User: What chemical problem does this site pose? The target is a putative DNA-binding protein from Alphaproteobacteria, and the binder is a nanobody.

Target sequence: MPRMSIQSRVSRNIQRIRREKDLSQEEVAHRADIHQTYLSGVETGKRNPSILVVERIAKALGVDVSEIFKPN

Starting nanobody: EVQLVESGGGVVQPGGSLRLSCAASGFTFSSYGNSWVRQAPGKGPEWVSAILKDGDRTYYADSVKGRFTISRDNSKNTLYLQMNSLRPEDTALYYCAKESFIGHTYDWEISSQGTLVTVSS

Predicted starting complex, target first:
């Protein structure tokens, strides 16, 4: 399978948007109904979230799912 | 072995339409979400669209919203992308991808082949 950088993009975008909105990982994880350590793993690229989990995080951040997948 | 085989690419003029198909095998297709990813010559990969496993919700990159429609037929193990109002910037190799949950160094299991779409007059 060819290597694609989508996971690192998802990770960077989630962290960037969270920080821009001045939200803690704890607050975002609470809103998304996931564990804070799972969110930390997503942000550091250690977890590969499903589409549903990405949507829950996007909703918690107040953005559309497309913002999570945007190239930087 | 997970296999995803794209077809339906070709050369079309701007404003044209194409329908891409992705035939899936080697896994329970109805248990996973799927997406389309594209890569233009000399550029990095771009996520295009995603669809939930049961087809209930769909998601699109801003660059394709209103022009592209993702769909799936779980009885045929097939993912589709209807592309309308095509533009030269849609020229790319299009890959379908299966979501992956845990333990991989890559986001999504993506086929190595893809199907080429060229939008040119």
């Amino acid at each position: 399978m060819p290597r694609m950088s989508i996971q690192s993009r998802v990770s960077r975008n989630i962290q960037r948007i969270r920080r821009e909105k001045d939200l803690s990982q704890e607050e975002v994880a609470h809103r998304a109904d996931i564990h804070q350590t799972y969110l930390s793993g997503v942000e550091t690229g250690k977890r590969n979230p499903s589409i549903l989990v990405v949507e829950r995080i996007a909703k918690a951040l107040g953005v559309d799912v497309s913002e999570i997948f945007k190239p930087n | 072995e997970v296999q995803l085989v794209e077809s339906g690419g070709g050369v079309v003029q701007p404003g044209g339409s194409l329908r891409l198909s992705c035939a899936a095998s080697g896994f329970t297709f109805s248990s996973y979400g799927n997406s389309w990813v594209r890569q233009a010559p000399g550029k990095g990969p771009e996520w295009v669209s995603a669809i939930l496993k049961d087809g209930d919700r769909t998601y699109y990159a801003d660059s394709v919203k209103g022009r592209f429609t993702i769909s799936r037929d779980n009885s045929k193990n097939t993912l589709y992308l209807q592309m309308n109002s095509l533009r030269p910037e849609d020229t790319a190799l299009y890959y379908c991808a299966k979501e992956s949950f845990i333990g991989h160094t890559y986001d999504w299991e993506i086929s190595s082949q893809g199907t080429l779409v060229t939008v040119s007059s």

Advisor: The site mixes hydrophobic side chains, including the target's M4, I51, L52 and F69, with charged ones such as E55, D64 and K70. A binder has to cover the oily surface while giving partners to the polar groups it takes out of water. Every structure and outcome here is computed, with no experimental confirmation. Numbering runs sequentially along each chain, without an antibody scheme.

User: What is the verdict on Y59->H, just after the binder's CDR2?

Advisor: Beneficial, by a large predicted margin, so this becomes the best design so far. Tyrosine lies against the target's I51, E55 and V65 and hydrogen-bonds to E55. Histidine gives up I51 but keeps the rest, and binder L52 now reaches E55. The smaller, more polar ring may fit better beside that carboxylate.

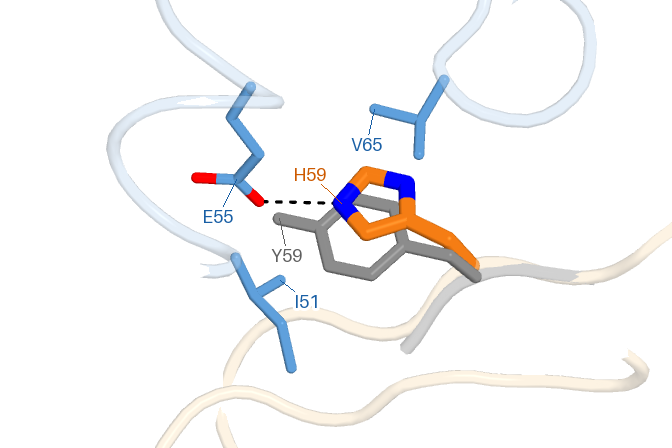
Y59->H with target I51, E55 and V65, showing the old side chain in gray, the new one in orange and target residues in blue. The close-ups each come from a single predicted structure, whose polar contacts are dashed; the text goes by what most predictions agree on, which may be fewer bonds.

User: Is G33->M, in CDR1, likely to be harmful to binding?

Advisor: Yes, likely harmful, so glycine stays. It only grazes target I51, whereas methionine rests on target I51 and L52. However, the binder's L52 and W108 both lose target I51, with binder L52 shifting to target L52. The added bulk seems to displace useful packing.

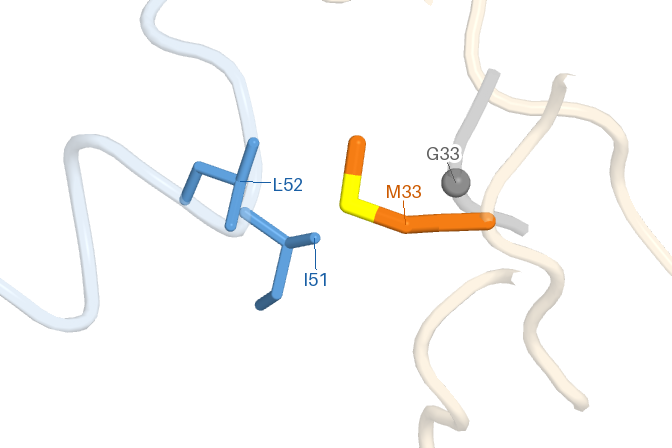
G33->M beside target I51 and L52.

User: Does R57->T, in CDR2, strengthen how the binder holds onto the target?

Advisor: No, predicted binding gets much weaker, and the edit is dropped. Arginine lies along target E55 and forms a salt bridge with it, while the short, neutral threonine hardly reaches it. Binder L52 also trades E55 for target L52, and binder P45 picks up target S5. Those gains apparently cannot replace the charge pair.

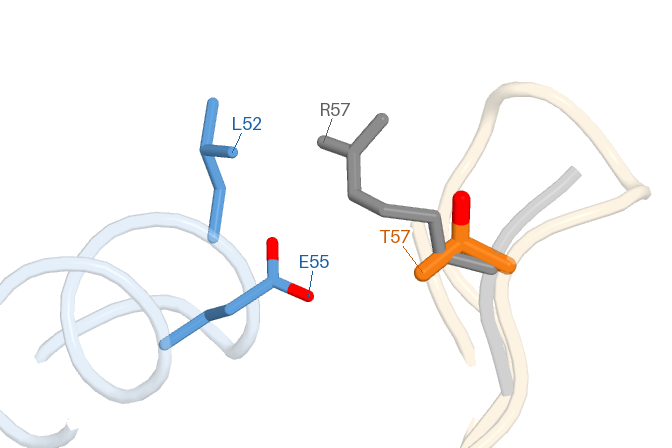
R57->T with target L52 and E55.

User: And the verdict on R57->A?

Advisor: Detrimental in the prediction, so R57 remains. Alanine also gives up the salt bridge and packing with target E55. Here no other contacts change, which points more directly to the arginine's own interactions as the loss that matters.

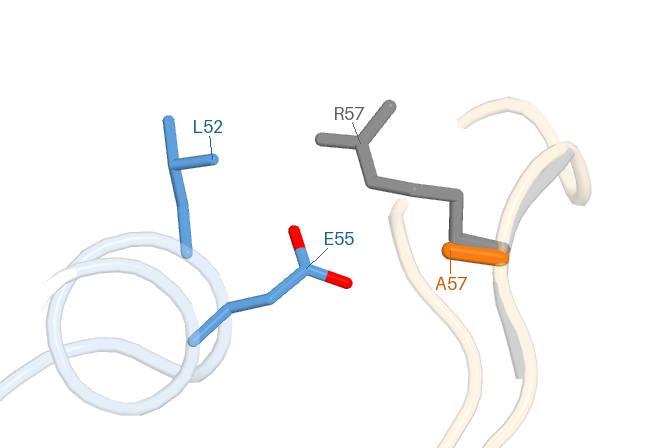
R57->A with target L52 and E55.

User: Is L52->H, in the binder's CDR2, likely to harm binding?

Advisor: Yes, likely very harmful, and it is not kept. Leucine sits against target I51 and E55. With histidine the binder has no reliable predicted placement, so there are no new contacts to interpret. A polar ring may be poorly suited to covering the hydrocarbon side chain of target I51.

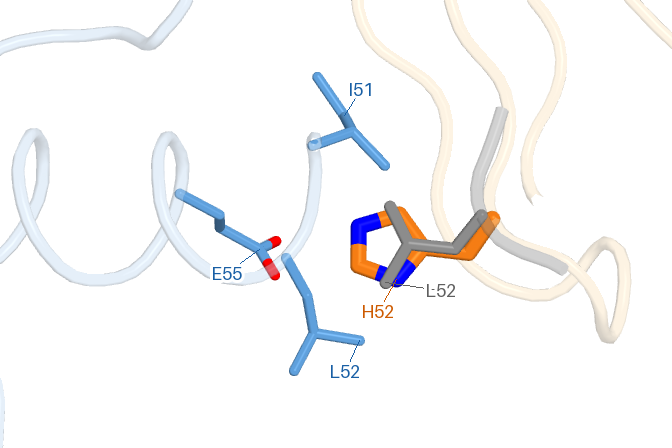
Binder edit L52->H with target I51, L52 and E55.

User: Does E99->M, at the start of CDR3, strengthen the hold?

Advisor: No, modelled binding gets far weaker, so E99 stays. Glutamate contacts target S50 and I51 and accepts a hydrogen bond from the I51 backbone. With methionine the arrangement of the complex becomes uncertain. It has similar reach but no carboxylate, so the missing hydrogen bond is a plausible cause.

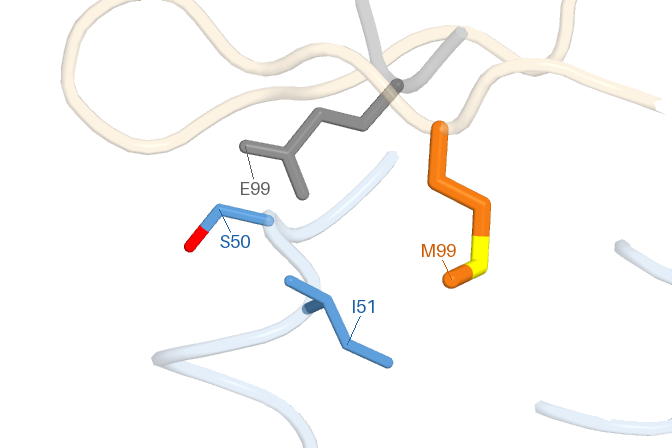
E99->M with target S50 and I51.

User: What is the verdict on the binder's L52->F?

Advisor: Predicted to be detrimental, so the edit is set aside. Phenylalanine keeps leucine's contacts with target I51 and E55 and adds target L52, but binder E99 loses its packing against target S50. The large ring may nudge nearby parts of the interface out of place, despite covering more surface itself.

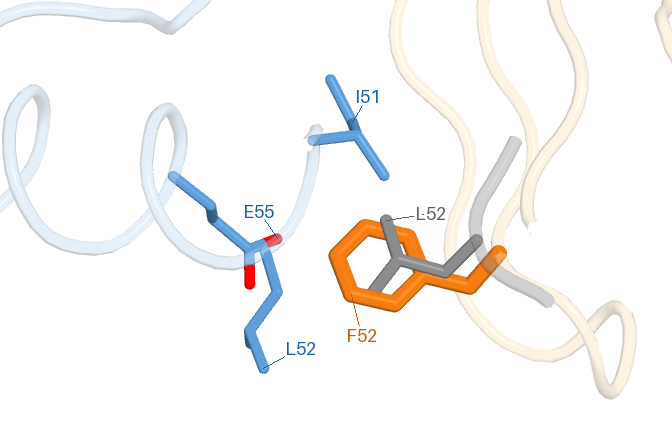
Binder edit L52->F with target I51, L52 and E55.

User: Is I110->V, at the end of CDR3, likely to be harmful?

Advisor: No, likely neutral, and I110 is retained. In the best design so far, isoleucine only brushes target P2, and valine has no consistent partner. Trimming a carbon from such a marginal contact seems to cost little.

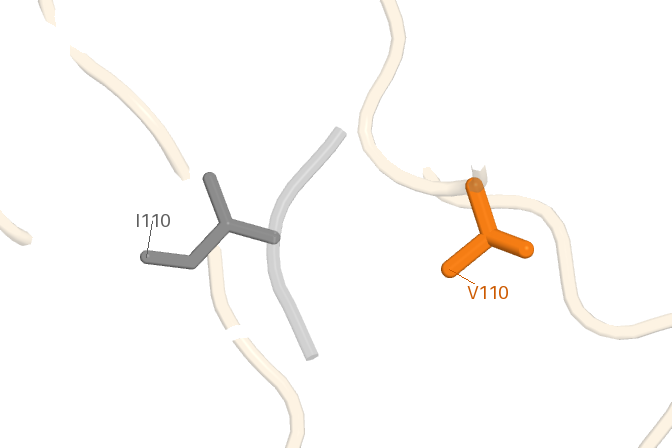
I110->V, with the old binder laid onto the new pose and no target residue close enough to draw.

User: Does R57->H strengthen the binder's grip?

Advisor: No, binding is predicted to get much weaker, so arginine stays. Histidine scarcely meets target E55, and the salt bridge disappears, although binder L52 gains target L52. Being shorter and mostly uncharged at neutral pH, histidine probably fails here for the same reason as threonine and alanine.

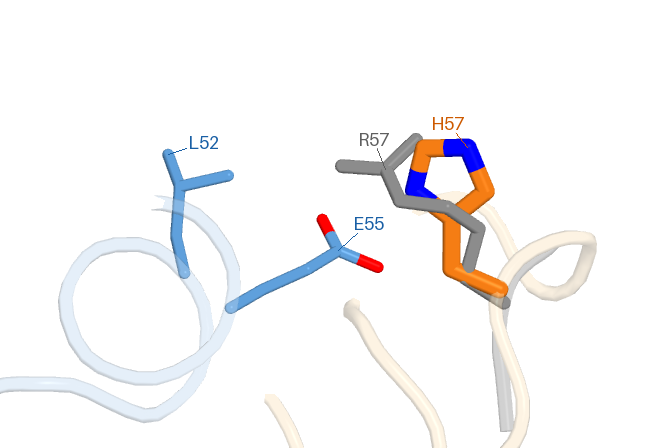
R57->H with target L52 and E55.

User: What is the verdict on I51->R, in the binder's CDR2?

Advisor: Neutral as modelled, and not carried forward. Either side chain only skims the target's I51, while binder L52 gains a contact with target L52. So drastic a chemical change probably passes unnoticed because this position contributes little to the binding face.

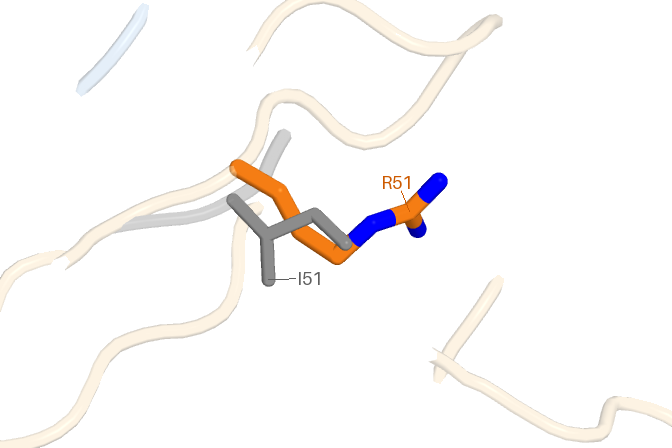
Binder edit I51->R, with no target residue close enough to draw.

User: Is N34->M, in CDR1, likely to hurt binding?

Advisor: No, likely beneficial, and it joins H59 in the best design so far. Both residues make only glancing contact with target I51, so direct contact does not explain the gain. Elsewhere, binder V37 meets target M4, binder S100 forms a backbone hydrogen bond to target N48, and binder Y106 settles against target G45. This position usually points into a nanobody's core, where methionine might support the loops better than asparagine.

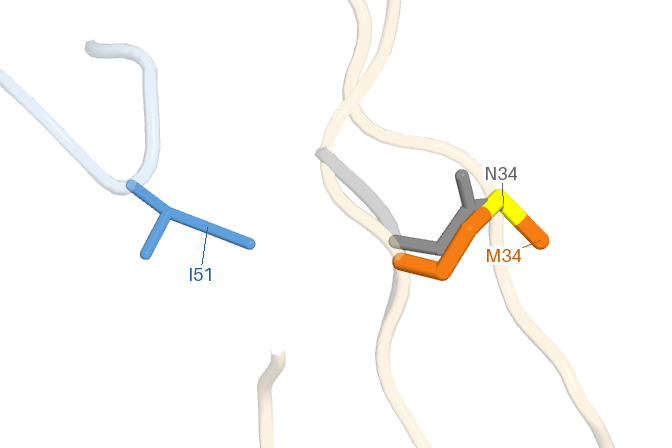
N34->M with target I51.

User: Does E99->I strengthen the hold on the target?

Advisor: No, computed binding gets far weaker, and glutamate is kept. E99 rests on target S50 and hydrogen-bonds to the target's I51 backbone, while the isoleucine design has no dependable docking. A branched hydrocarbon cannot accept that bond, which fits the methionine result at this position.

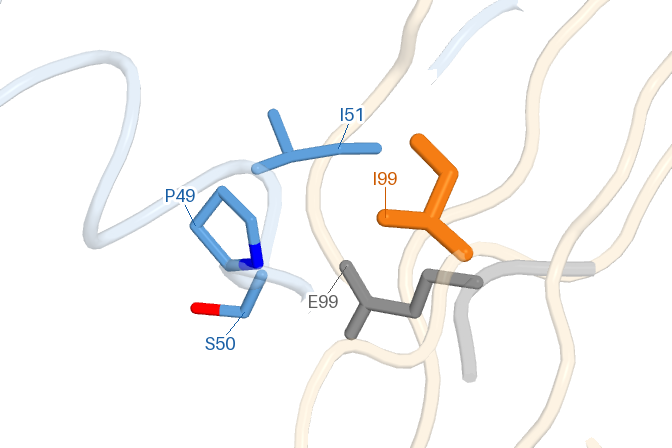
E99->I laid onto the earlier design's pose, with target P49, S50 and I51.

User: What is the verdict on Y106->F, in CDR3?

Advisor: Neutral in the prediction, so tyrosine stays. It contacts target Q7, G45 and K46 and hydrogen-bonds to the G45 backbone, whereas phenylalanine merely grazes target N48. Binder V37 and Q39 also lose target M4, and binder S100 loses its bond to N48. The contacts do not explain why so much change costs so little, and they caution against treating every modelled hydrogen bond as essential.

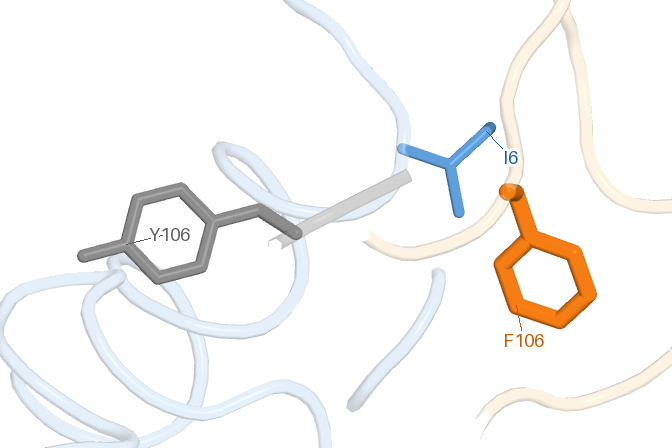
Y106->F, with the old binder laid onto the new pose and target I6 drawn.

User: Is E99->R likely to be harmful to binding?

Advisor: Yes, likely very harmful, so E99 remains. In place of glutamate's packing on target S50 and its bond to the target's I51 backbone, there is no trustworthy bound arrangement. Arginine is longer, oppositely charged and a hydrogen-bond donor. Like methionine and isoleucine, it lacks the good acceptor that this backbone appears to need.

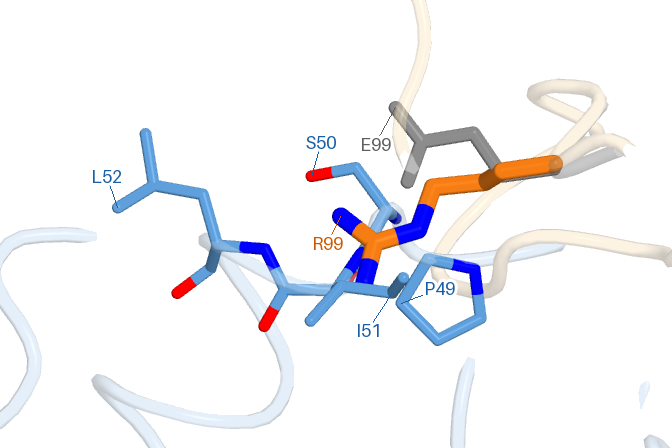
E99->R laid onto the earlier design's pose, with target P49, S50, I51 and L52.

User: Does the binder's L52->I strengthen its hold?

Advisor: Yes, it strengthens predicted binding and joins H59 and M34 in the best design so far. Leucine touches target I51 and E55, while isoleucine covers target I51 and L52. Reaching target L52 cannot be the whole explanation, since phenylalanine does that and fares worse. Taken with histidine's poor showing, this suggests a preference for a compact hydrophobic side chain of a particular shape.

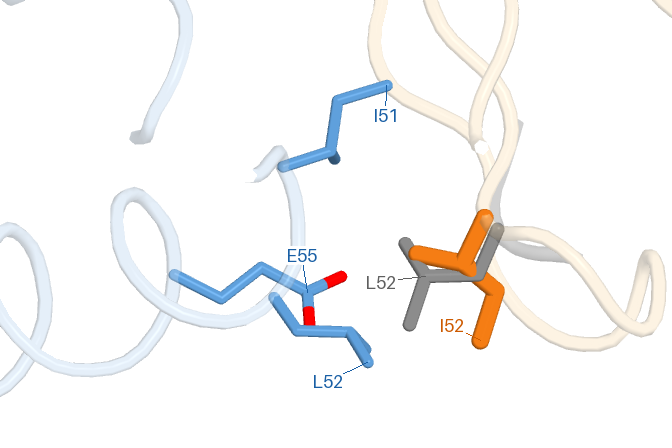
Binder edit L52->I with target I51, L52 and E55.

User: What is the verdict on F101->P, in CDR3?

Advisor: Expected to be neutral, and F101 is retained. Phenylalanine leans on target S50, while proline makes no lasting contact with the target. The ring's contribution seems dispensable, or perhaps a stiffer loop offsets its loss.

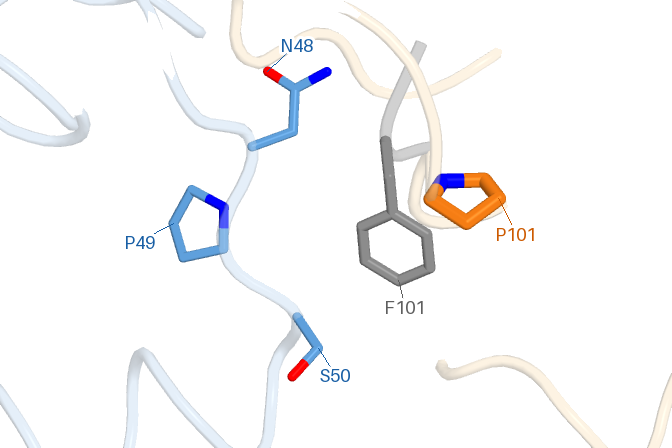
F101->P with target N48, P49 and S50.

User: Which design comes out best overall?

Advisor: The one carrying Y59->H, N34->M and L52->I. It ranks far above the start in predicted binding, and its interface is modelled with confidence.

Final nanobody: EVQLVESGGGVVQPGGSLRLSCAASGFTFSSYGMSWVRQAPGKGPEWVSAIIKDGDRTHYADSVKGRFTISRDNSKNTLYLQMNSLRPEDTALYYCAKESFIGHTYDWEISSQGTLVTVSS

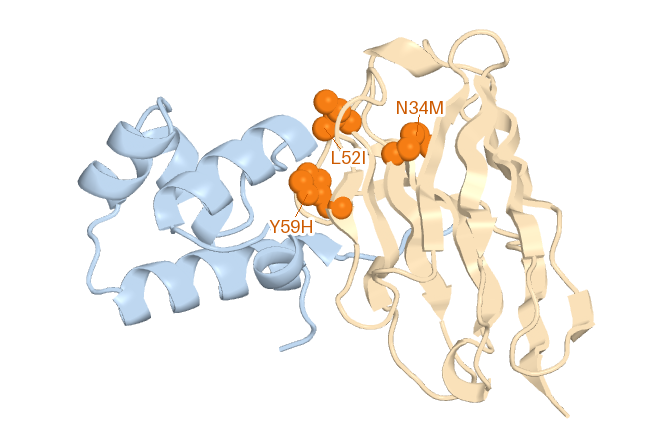
The whole final complex, with the target in pale blue, the binder in pale orange and side chains that differ from the start as orange spheres.

User: What does this target want from a binder?

Advisor: The predictions favor polar anchors around a closely fitted hydrophobic patch. Binder position 99 needs an acceptor for the target's I51 backbone, supplied by glutamate, and position 57 needs the reach and positive charge of arginine to pair with target E55. Histidine is preferred to tyrosine at 59, where it also hydrogen-bonds to E55. Isoleucine at 52 covers target I51 and L52, and methionine at 34 appears to help indirectly.

Around these, binder W47 and W108 lie against target F69, binder V37 and P45 meet target M4, and binder D62 and K65 form salt bridges with target K70 and D64, respectively. No edit tests those binder positions, so their importance is uncertain. Binder positions 51, 101, 106 and 110 each tolerate the substitution tried.

The predictions disfavor replacing the binder's E99 with a hydrophobic or positive residue, swapping R57 for something short or neutral, putting histidine or phenylalanine at 52, and adding methionine's bulk at 33. Extra contact appears to be worth little if it disturbs the anchors or the packing already in place.